Scientist: How does a nanobody grip a site where greasy helix side chains lie among charged ones, beside a loop with exposed backbone? The target is an ArsR family transcriptional regulator from Pseudomonadota.

Target sequence: MSKTFTDRLREDRRLVLLRLLSEQPGYRANSSNLHAGLYALGIAATRDDVTTDLHWLREQSLVRLESLPEVPDLTIASITSRGDDVVRGIAIVPGVRRPGPR

Starting nanobody: QVQLQESGGGLVQAGGSLRLSCTTSGRTSSIGMLSWFRQAPGEEREFVGAINRSLGWTYYADSVKGRFTISRDNAKNTFYLQMNSLKTEDTAVYYCAAAKAGLSFDEEAYDYWGQGTQVTVSS

Computed backbone of the complex, before any changes:
């Protein structure tokens, strides 16, 4: 199955989301910080894109998600050990870009 | 605040090679995505390829995959388009473009543009 640019950008974004989480103290961040982190790395995304990718990553068991009742638009993501394996190139998950050398 | 200048265009025979350069200046630290576009006479401007400045990841239109390569020289604030196995349909004005971040490869996603350099591929 051939990939479109949209598929490539989505896969790229998902890897960067996992990397950003893996680099945080406590291995967690809120969706607003992740959105800003993508921009700092030259990756534009809407807030809906970030939320959609985080839910997709959760369904792959690469992150855990929680929300706060007082800030319902904000999602808190935590990377799992399987998600960290993807960042390190140990595991391969279709739909996430494979990492190159760091 | 970012200025882009293309160079390296010219006349080349089909099957030949040519390397274009795009030199960036100004507030270049704000650039996240660098791209090449081209426009043939009577056609709309089309995406050729891109590079993410921070991550080094590259992207190419299907029409140039395997023949064109984008690279950077970190020391010179310059990025390149190496064009191999050129065809007459590659004849166009080539533009470099820059954006703070890349959501898509459509031309309206790019904030800064060079003036263009002509590439003519003869048979």

Colleague: It has to cover nonpolar surface without leaving polar groups stranded. Every structure and outcome here is a computed prediction, not a laboratory measurement. Numbering runs sequentially along each chain, without an antibody scheme, and each mutant is compared with the current lead, initially the starting nanobody.

Scientist: Would the G102V mutant hurt the binder's grip?

Colleague: Yes, predicted binding is far weaker. G102 in CDR3 makes backbone hydrogen bonds with the target's loop residues G42 and A44, and with valine no reliable pose emerges. A branched side chain may be hard to accommodate in this version of CDR3.

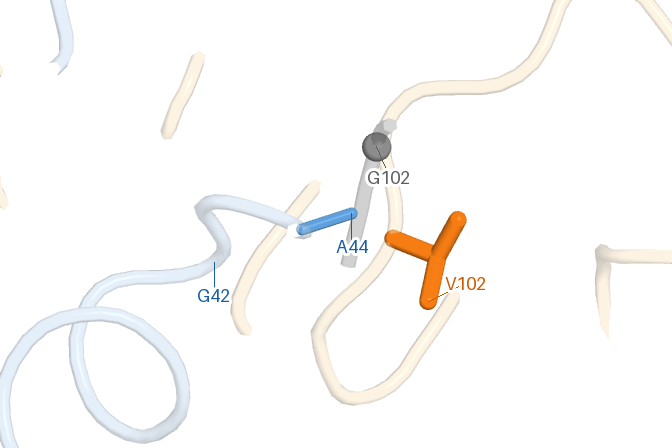
G102V beside target G42 and A44, with the old side chain gray, the new one orange and target residues blue. Here and below, any dashes link polar atoms that lie close in one sampled model; only those that persist from model to model count as bonds in the text.

Scientist: Would swapping the current lead for A101L improve our hit?

Colleague: No, a large predicted setback. A101 in CDR3 nestles against target Y39, G42, I43 and A44, whereas the mutant cannot be placed with confidence. Leucine is probably too large for a niche that suits a methyl group.

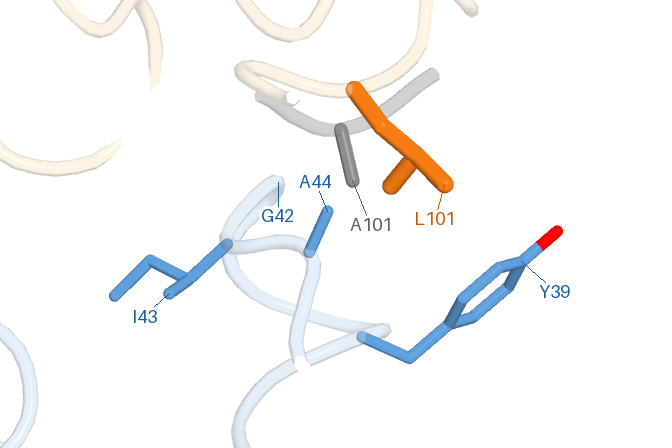
A101L with target Y39, G42, I43 and A44.

Scientist: What's the verdict on S54H?

Colleague: Favourable: modelled binding improves, making this the current lead. Serine in CDR2 only grazes target A40 and L41, while histidine rests on L41, plausibly because its ring reaches farther. Elsewhere, binder Y59 trades packing against target D12 for F5, binder L103 moves from target A44 to F5 and L9, and binder A101 loses target I43.

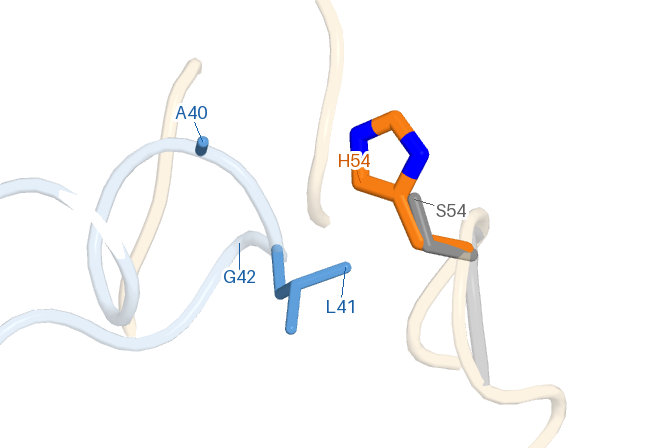
S54H with target A40, L41 and G42.

Scientist: Would G32L weaken the grip?

Colleague: Yes, severely, in the prediction. G32 in CDR1 just brushes target G42, and leucine leaves no convincing pose. So faint a contact explains little, though space or backbone flexibility may matter.

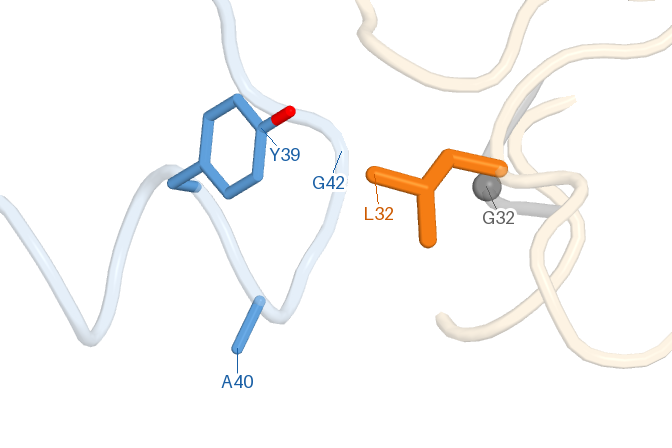
G32L with target Y39, A40 and G42.

Scientist: Would Y59M improve on the current lead?

Colleague: No, expected binding falls sharply. Y59 in CDR2 lies against target F5 and R8 and hydrogen-bonds to D12. Methionine has neither the ring nor the hydroxyl, which may be why the mutant has no dependable pose.

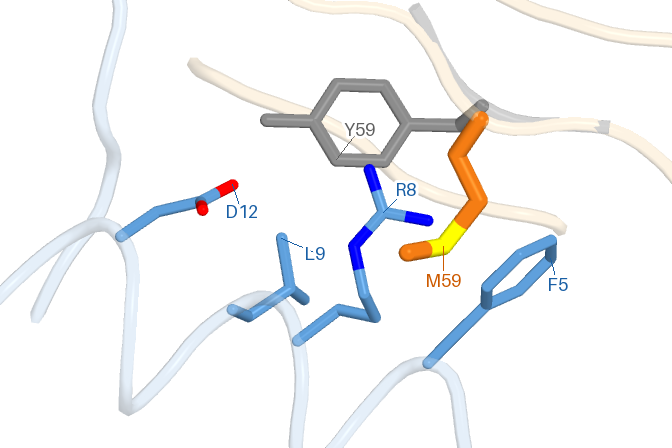
Y59M laid onto the earlier design's pose, with target F5, R8, L9 and D12.

Scientist: How does N52S fare?

Colleague: Unfavourably, with much weaker predicted binding. N52 in CDR2 hydrogen-bonds to the backbone of target L41, and with serine the binder's placement becomes uncertain. Serine is polar too, but may be too short to make that bond.

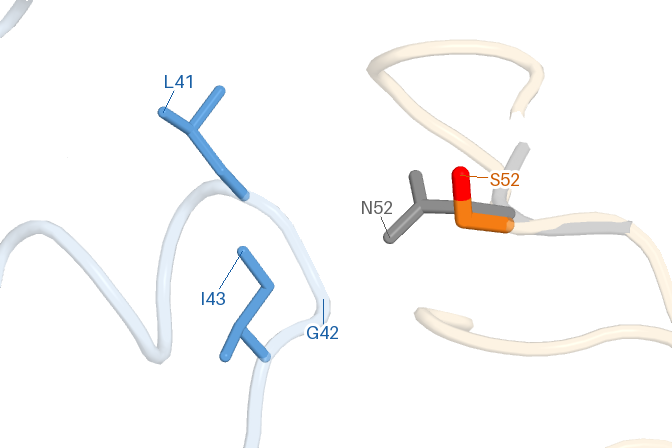
N52S laid onto the earlier design's pose, with target L41, G42 and I43.

Scientist: Would L103S hurt binding?

Colleague: No, it is predicted to improve it, and it joins S54H in the current lead. Leucine in CDR3 leans on target F5 and L9, whereas serine sits against A44. Binder F105 gains target L9, binder A101 regains target I43, and binder G102 gains a backbone bond to target A44, although binder L55 loses target I43. The smaller residue seems to let CDR3 settle along the target's loop.

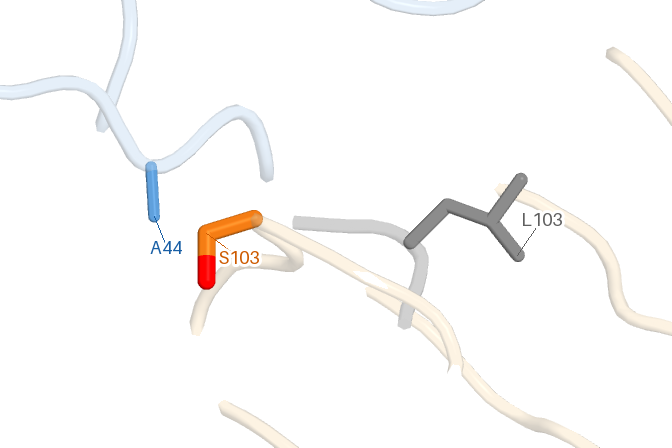
L103S near target A44, with the old binder laid onto the new pose.

Scientist: Would switching to S103Y improve our hit?

Colleague: No, a computed setback. Tyrosine touches target A44 just as serine does, so its bulk buys no new partner. Binder K65 also comes close to target R8, and those positive charges may repel.

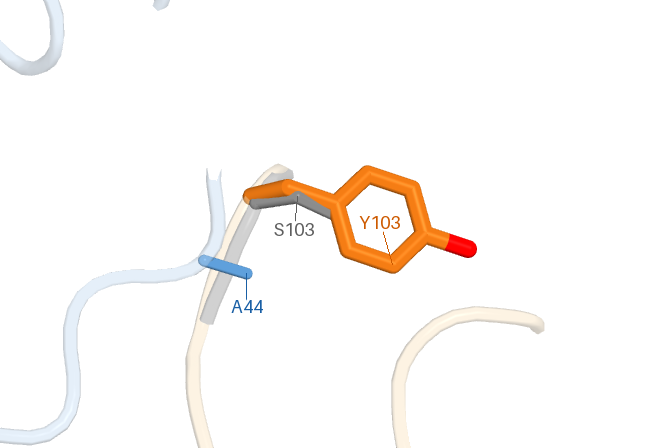
S103Y with target A44.

Scientist: What's the verdict on W57F?

Colleague: Neutral. Predicted binding is about the same, so the current lead keeps tryptophan. W57 in CDR2 covers target D12, L15, V16 and R97, and phenylalanine retains all but L15. Binder L55 also picks up target V16, L41 and I43, perhaps compensating for the smaller ring.

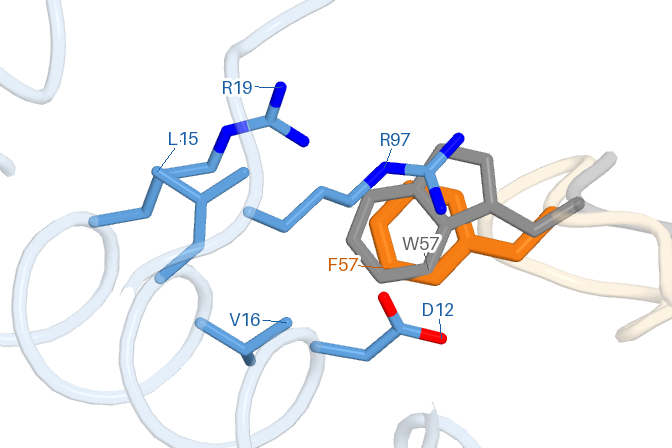
W57F with target D12, L15, V16, R19 and R97.

Scientist: Would W57I loosen the grip?

Colleague: Yes, modelled binding is far weaker. Of tryptophan's target partners, isoleucine keeps only D12, and binder S103 loses target A44. Being greasy is apparently insufficient, since a compact, branched side chain cannot spread over this surface like a flat ring.

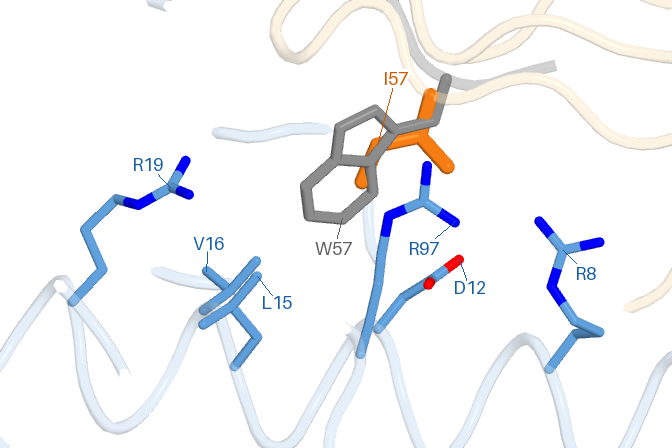
W57I with target R8, D12, L15, V16, R19 and R97.

Scientist: Would putting G102V into the current lead improve our hit?

Colleague: Yes, a predicted improvement, and it is carried forward. Valine keeps glycine's backbone bonds to target G42 and A44, so the contacts don't explain the gain. The same mutation fares far worse in the starting nanobody, which lacks H54 and S103. Perhaps the neighbouring serine makes room for valine to stiffen the loop, but no mutant separates its influence from the histidine's.

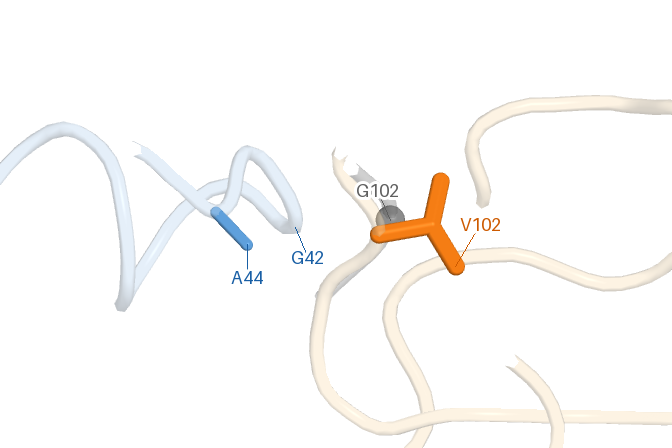
G102V with target G42 and A44.

Scientist: How does W57S come out?

Colleague: Unfavourably, with a large drop in expected binding. Serine merely skims target D12 and R97 and gives up tryptophan's contacts with L15 and V16. It probably leaves that nonpolar helix surface uncovered.

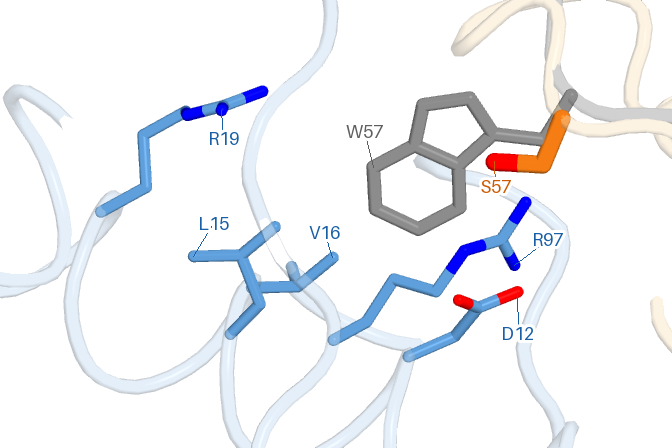
W57S with target D12, L15, V16, R19 and R97.

Scientist: Would N52D hurt the binder's hold?

Colleague: Yes, it is predicted to weaken it greatly. Asparagine bonds to the backbone of target L41, while aspartate yields no trustworthy pose. It is similar in size, but charged and unable to donate a hydrogen bond. Together with serine, this suggests a need for a donor with enough reach.

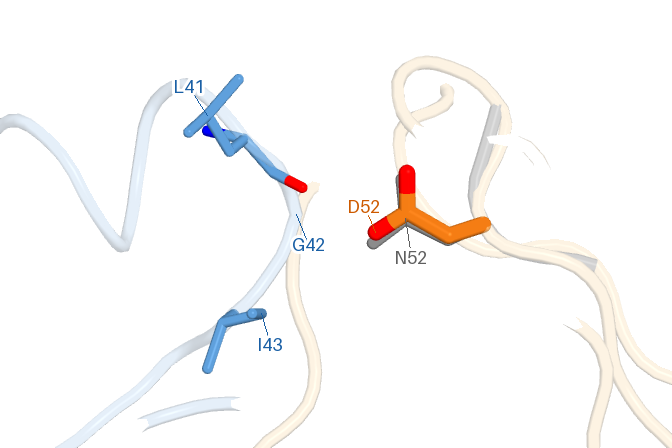
N52D with target L41, G42 and I43.

Scientist: Would trading the current lead for M33Q help?

Colleague: No, the prediction is a lateral change, and methionine stays. M33 in CDR1 hardly meets target G42, whereas glutamine hydrogen-bonds to its backbone. The new bond may only repay the cost of pulling those polar groups away from water.

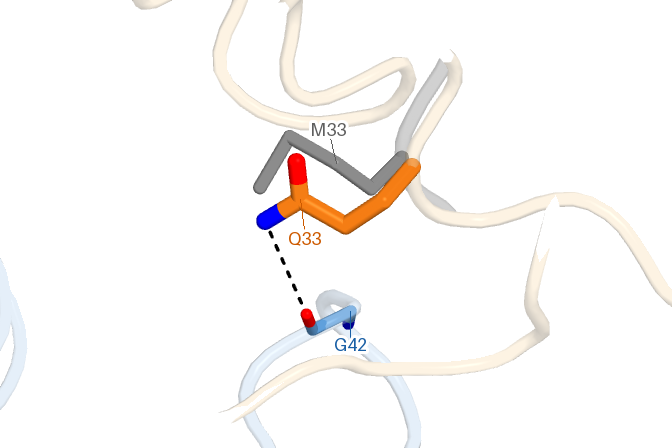
M33Q with target G42.

Scientist: What's the verdict on W57L?

Colleague: Unfavourable, with weaker computed binding. Leucine keeps target D12 but loses L15, V16 and R97, while binder T58 and Y59 let go of target R8. Binder L55 gains target L41, which may soften the loss, but the patch again seems to prefer an aromatic face.

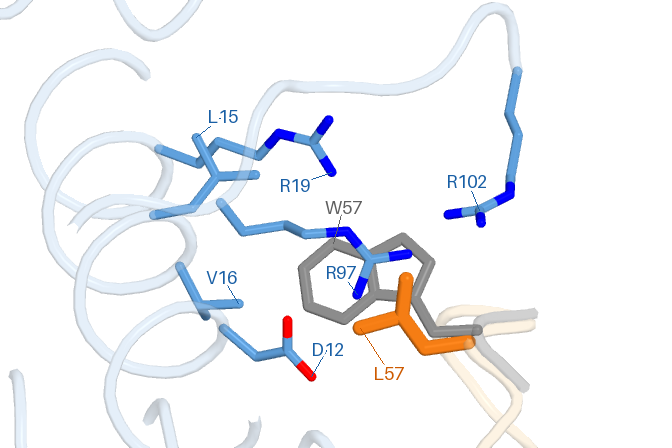
W57L with target D12, L15, V16, R19, R97 and R102.

Scientist: Would Y59K weaken binding?

Colleague: Yes, by a wide predicted margin. In the current lead, tyrosine contacts target R8, L9 and D12 and hydrogen-bonds to D12. Lysine keeps R8 and forms a salt bridge with D12, but loses L9 and approaches the positive target R97. Binder T58 also loses its backbone bond to R8. The salt bridge apparently cannot offset the lost contacts and nearby repulsion.

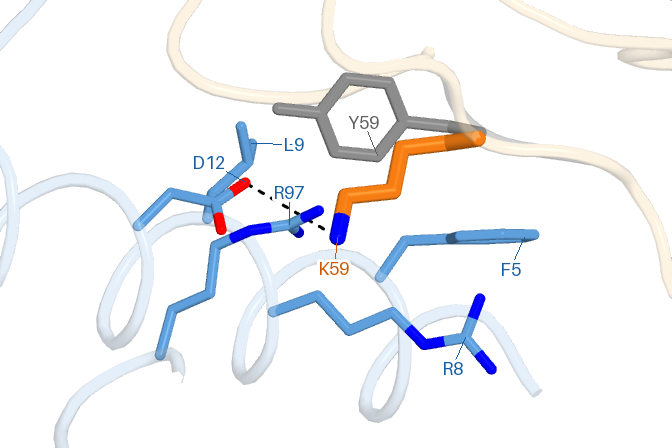
Y59K with target F5, R8, L9, D12 and R97.

Scientist: Would F105Q be a step up from the current lead?

Colleague: No, a modelled setback. F105 in CDR3 covers target F5 and L9, while glutamine holds only F5. Binder Y59 and V102 gain contact with F5, but binder T58 loses its bond to target R8. A polar amide is probably a poorer match for this oily patch.

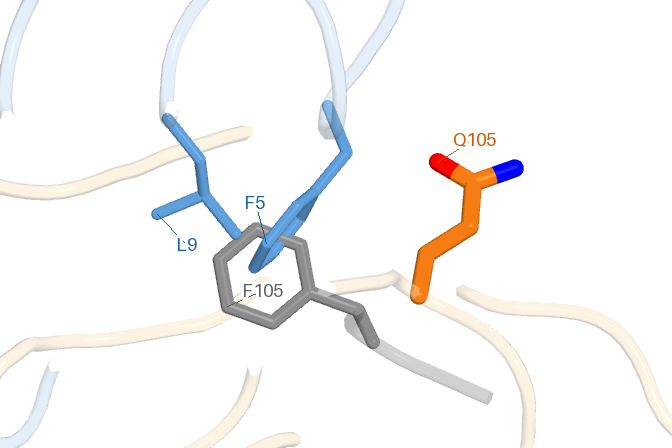
F105Q with target F5 and L9.

Scientist: Where does L55P stand?

Colleague: It is unfavourable, with far weaker predicted binding. L55 in CDR2 only lightly touches target V16, R19, L41 and I43, yet proline leaves no credible pose. Those contacts hardly account for it. Proline restricts the backbone and removes an amide hydrogen, so it may distort the loop carrying binder N52 and W57.

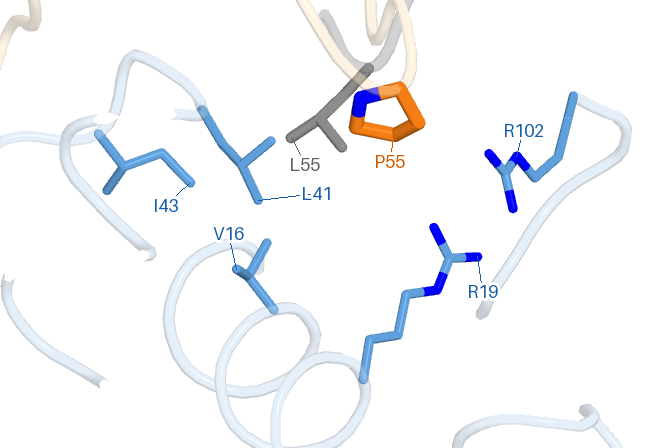
L55P with target V16, R19, L41, I43 and R102.

Scientist: Would W57K hurt the grip?

Colleague: Yes, expected binding drops steeply. Lysine still lies against target D12 and R97 but loses L15 and V16. Its positive charge also sits near R97, probably adding repulsion to the cost of losing the ring.

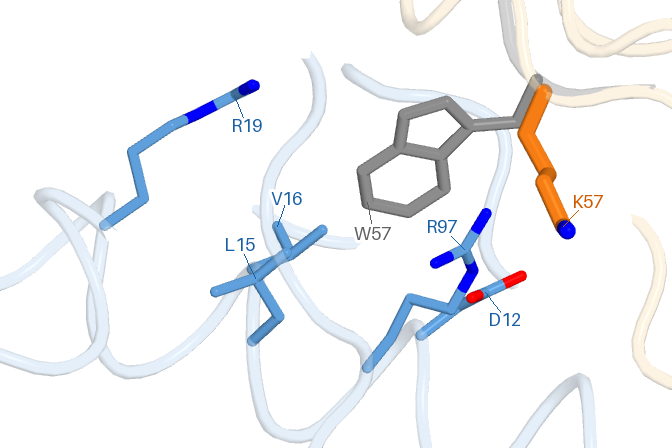
W57K with target D12, L15, V16, R19 and R97.

Scientist: Which design ranks best overall?

Colleague: The one carrying S54H, G102V and L103S. Its predicted binding is far better than the starting nanobody's, and its interface is modelled with confidence.

Its sequence: QVQLQESGGGLVQAGGSLRLSCTTSGRTSSIGMLSWFRQAPGEEREFVGAINRHLGWTYYADSVKGRFTISRDNAKNTFYLQMNSLKTEDTAVYYCAAAKAVSSFDEEAYDYWGQGTQVTVSS

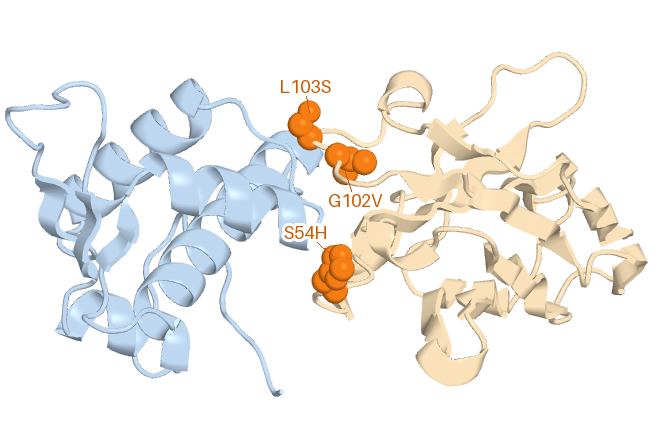
The whole final complex, with the target pale blue, the binder pale orange and the side chains that differ from the start as orange spheres.

Scientist: So what does this target want from a binder?

Colleague: On the helical surface, the predictions favour aromatic side chains. Binder position 57 takes tryptophan or phenylalanine over target D12, V16 and R97. Binder Y59 combines packing with a hydrogen bond to target D12, and binder F105 covers target F5 and L9. Framework F47 and the T58 backbone also make contacts, though no mutation tests them.

Around the target's loop, the predictions favour a close fit: asparagine at binder position 52 to bond with the backbone of target L41, and histidine at 54, which in the final model rests on L41 and bonds to the backbone of target A40. CDR3 does best with small residues at 101 and 103, flanking the backbone bonds from 102 to target G42 and A44. Valine is favoured at 102 only in the design that already has H54 and S103.

The predictions argue against bulk at binder positions 32, 101 and 103, proline at 55, serine or aspartate at 52, losing the rings at 57, 59 or 105, and positive charge near target R8 or R97.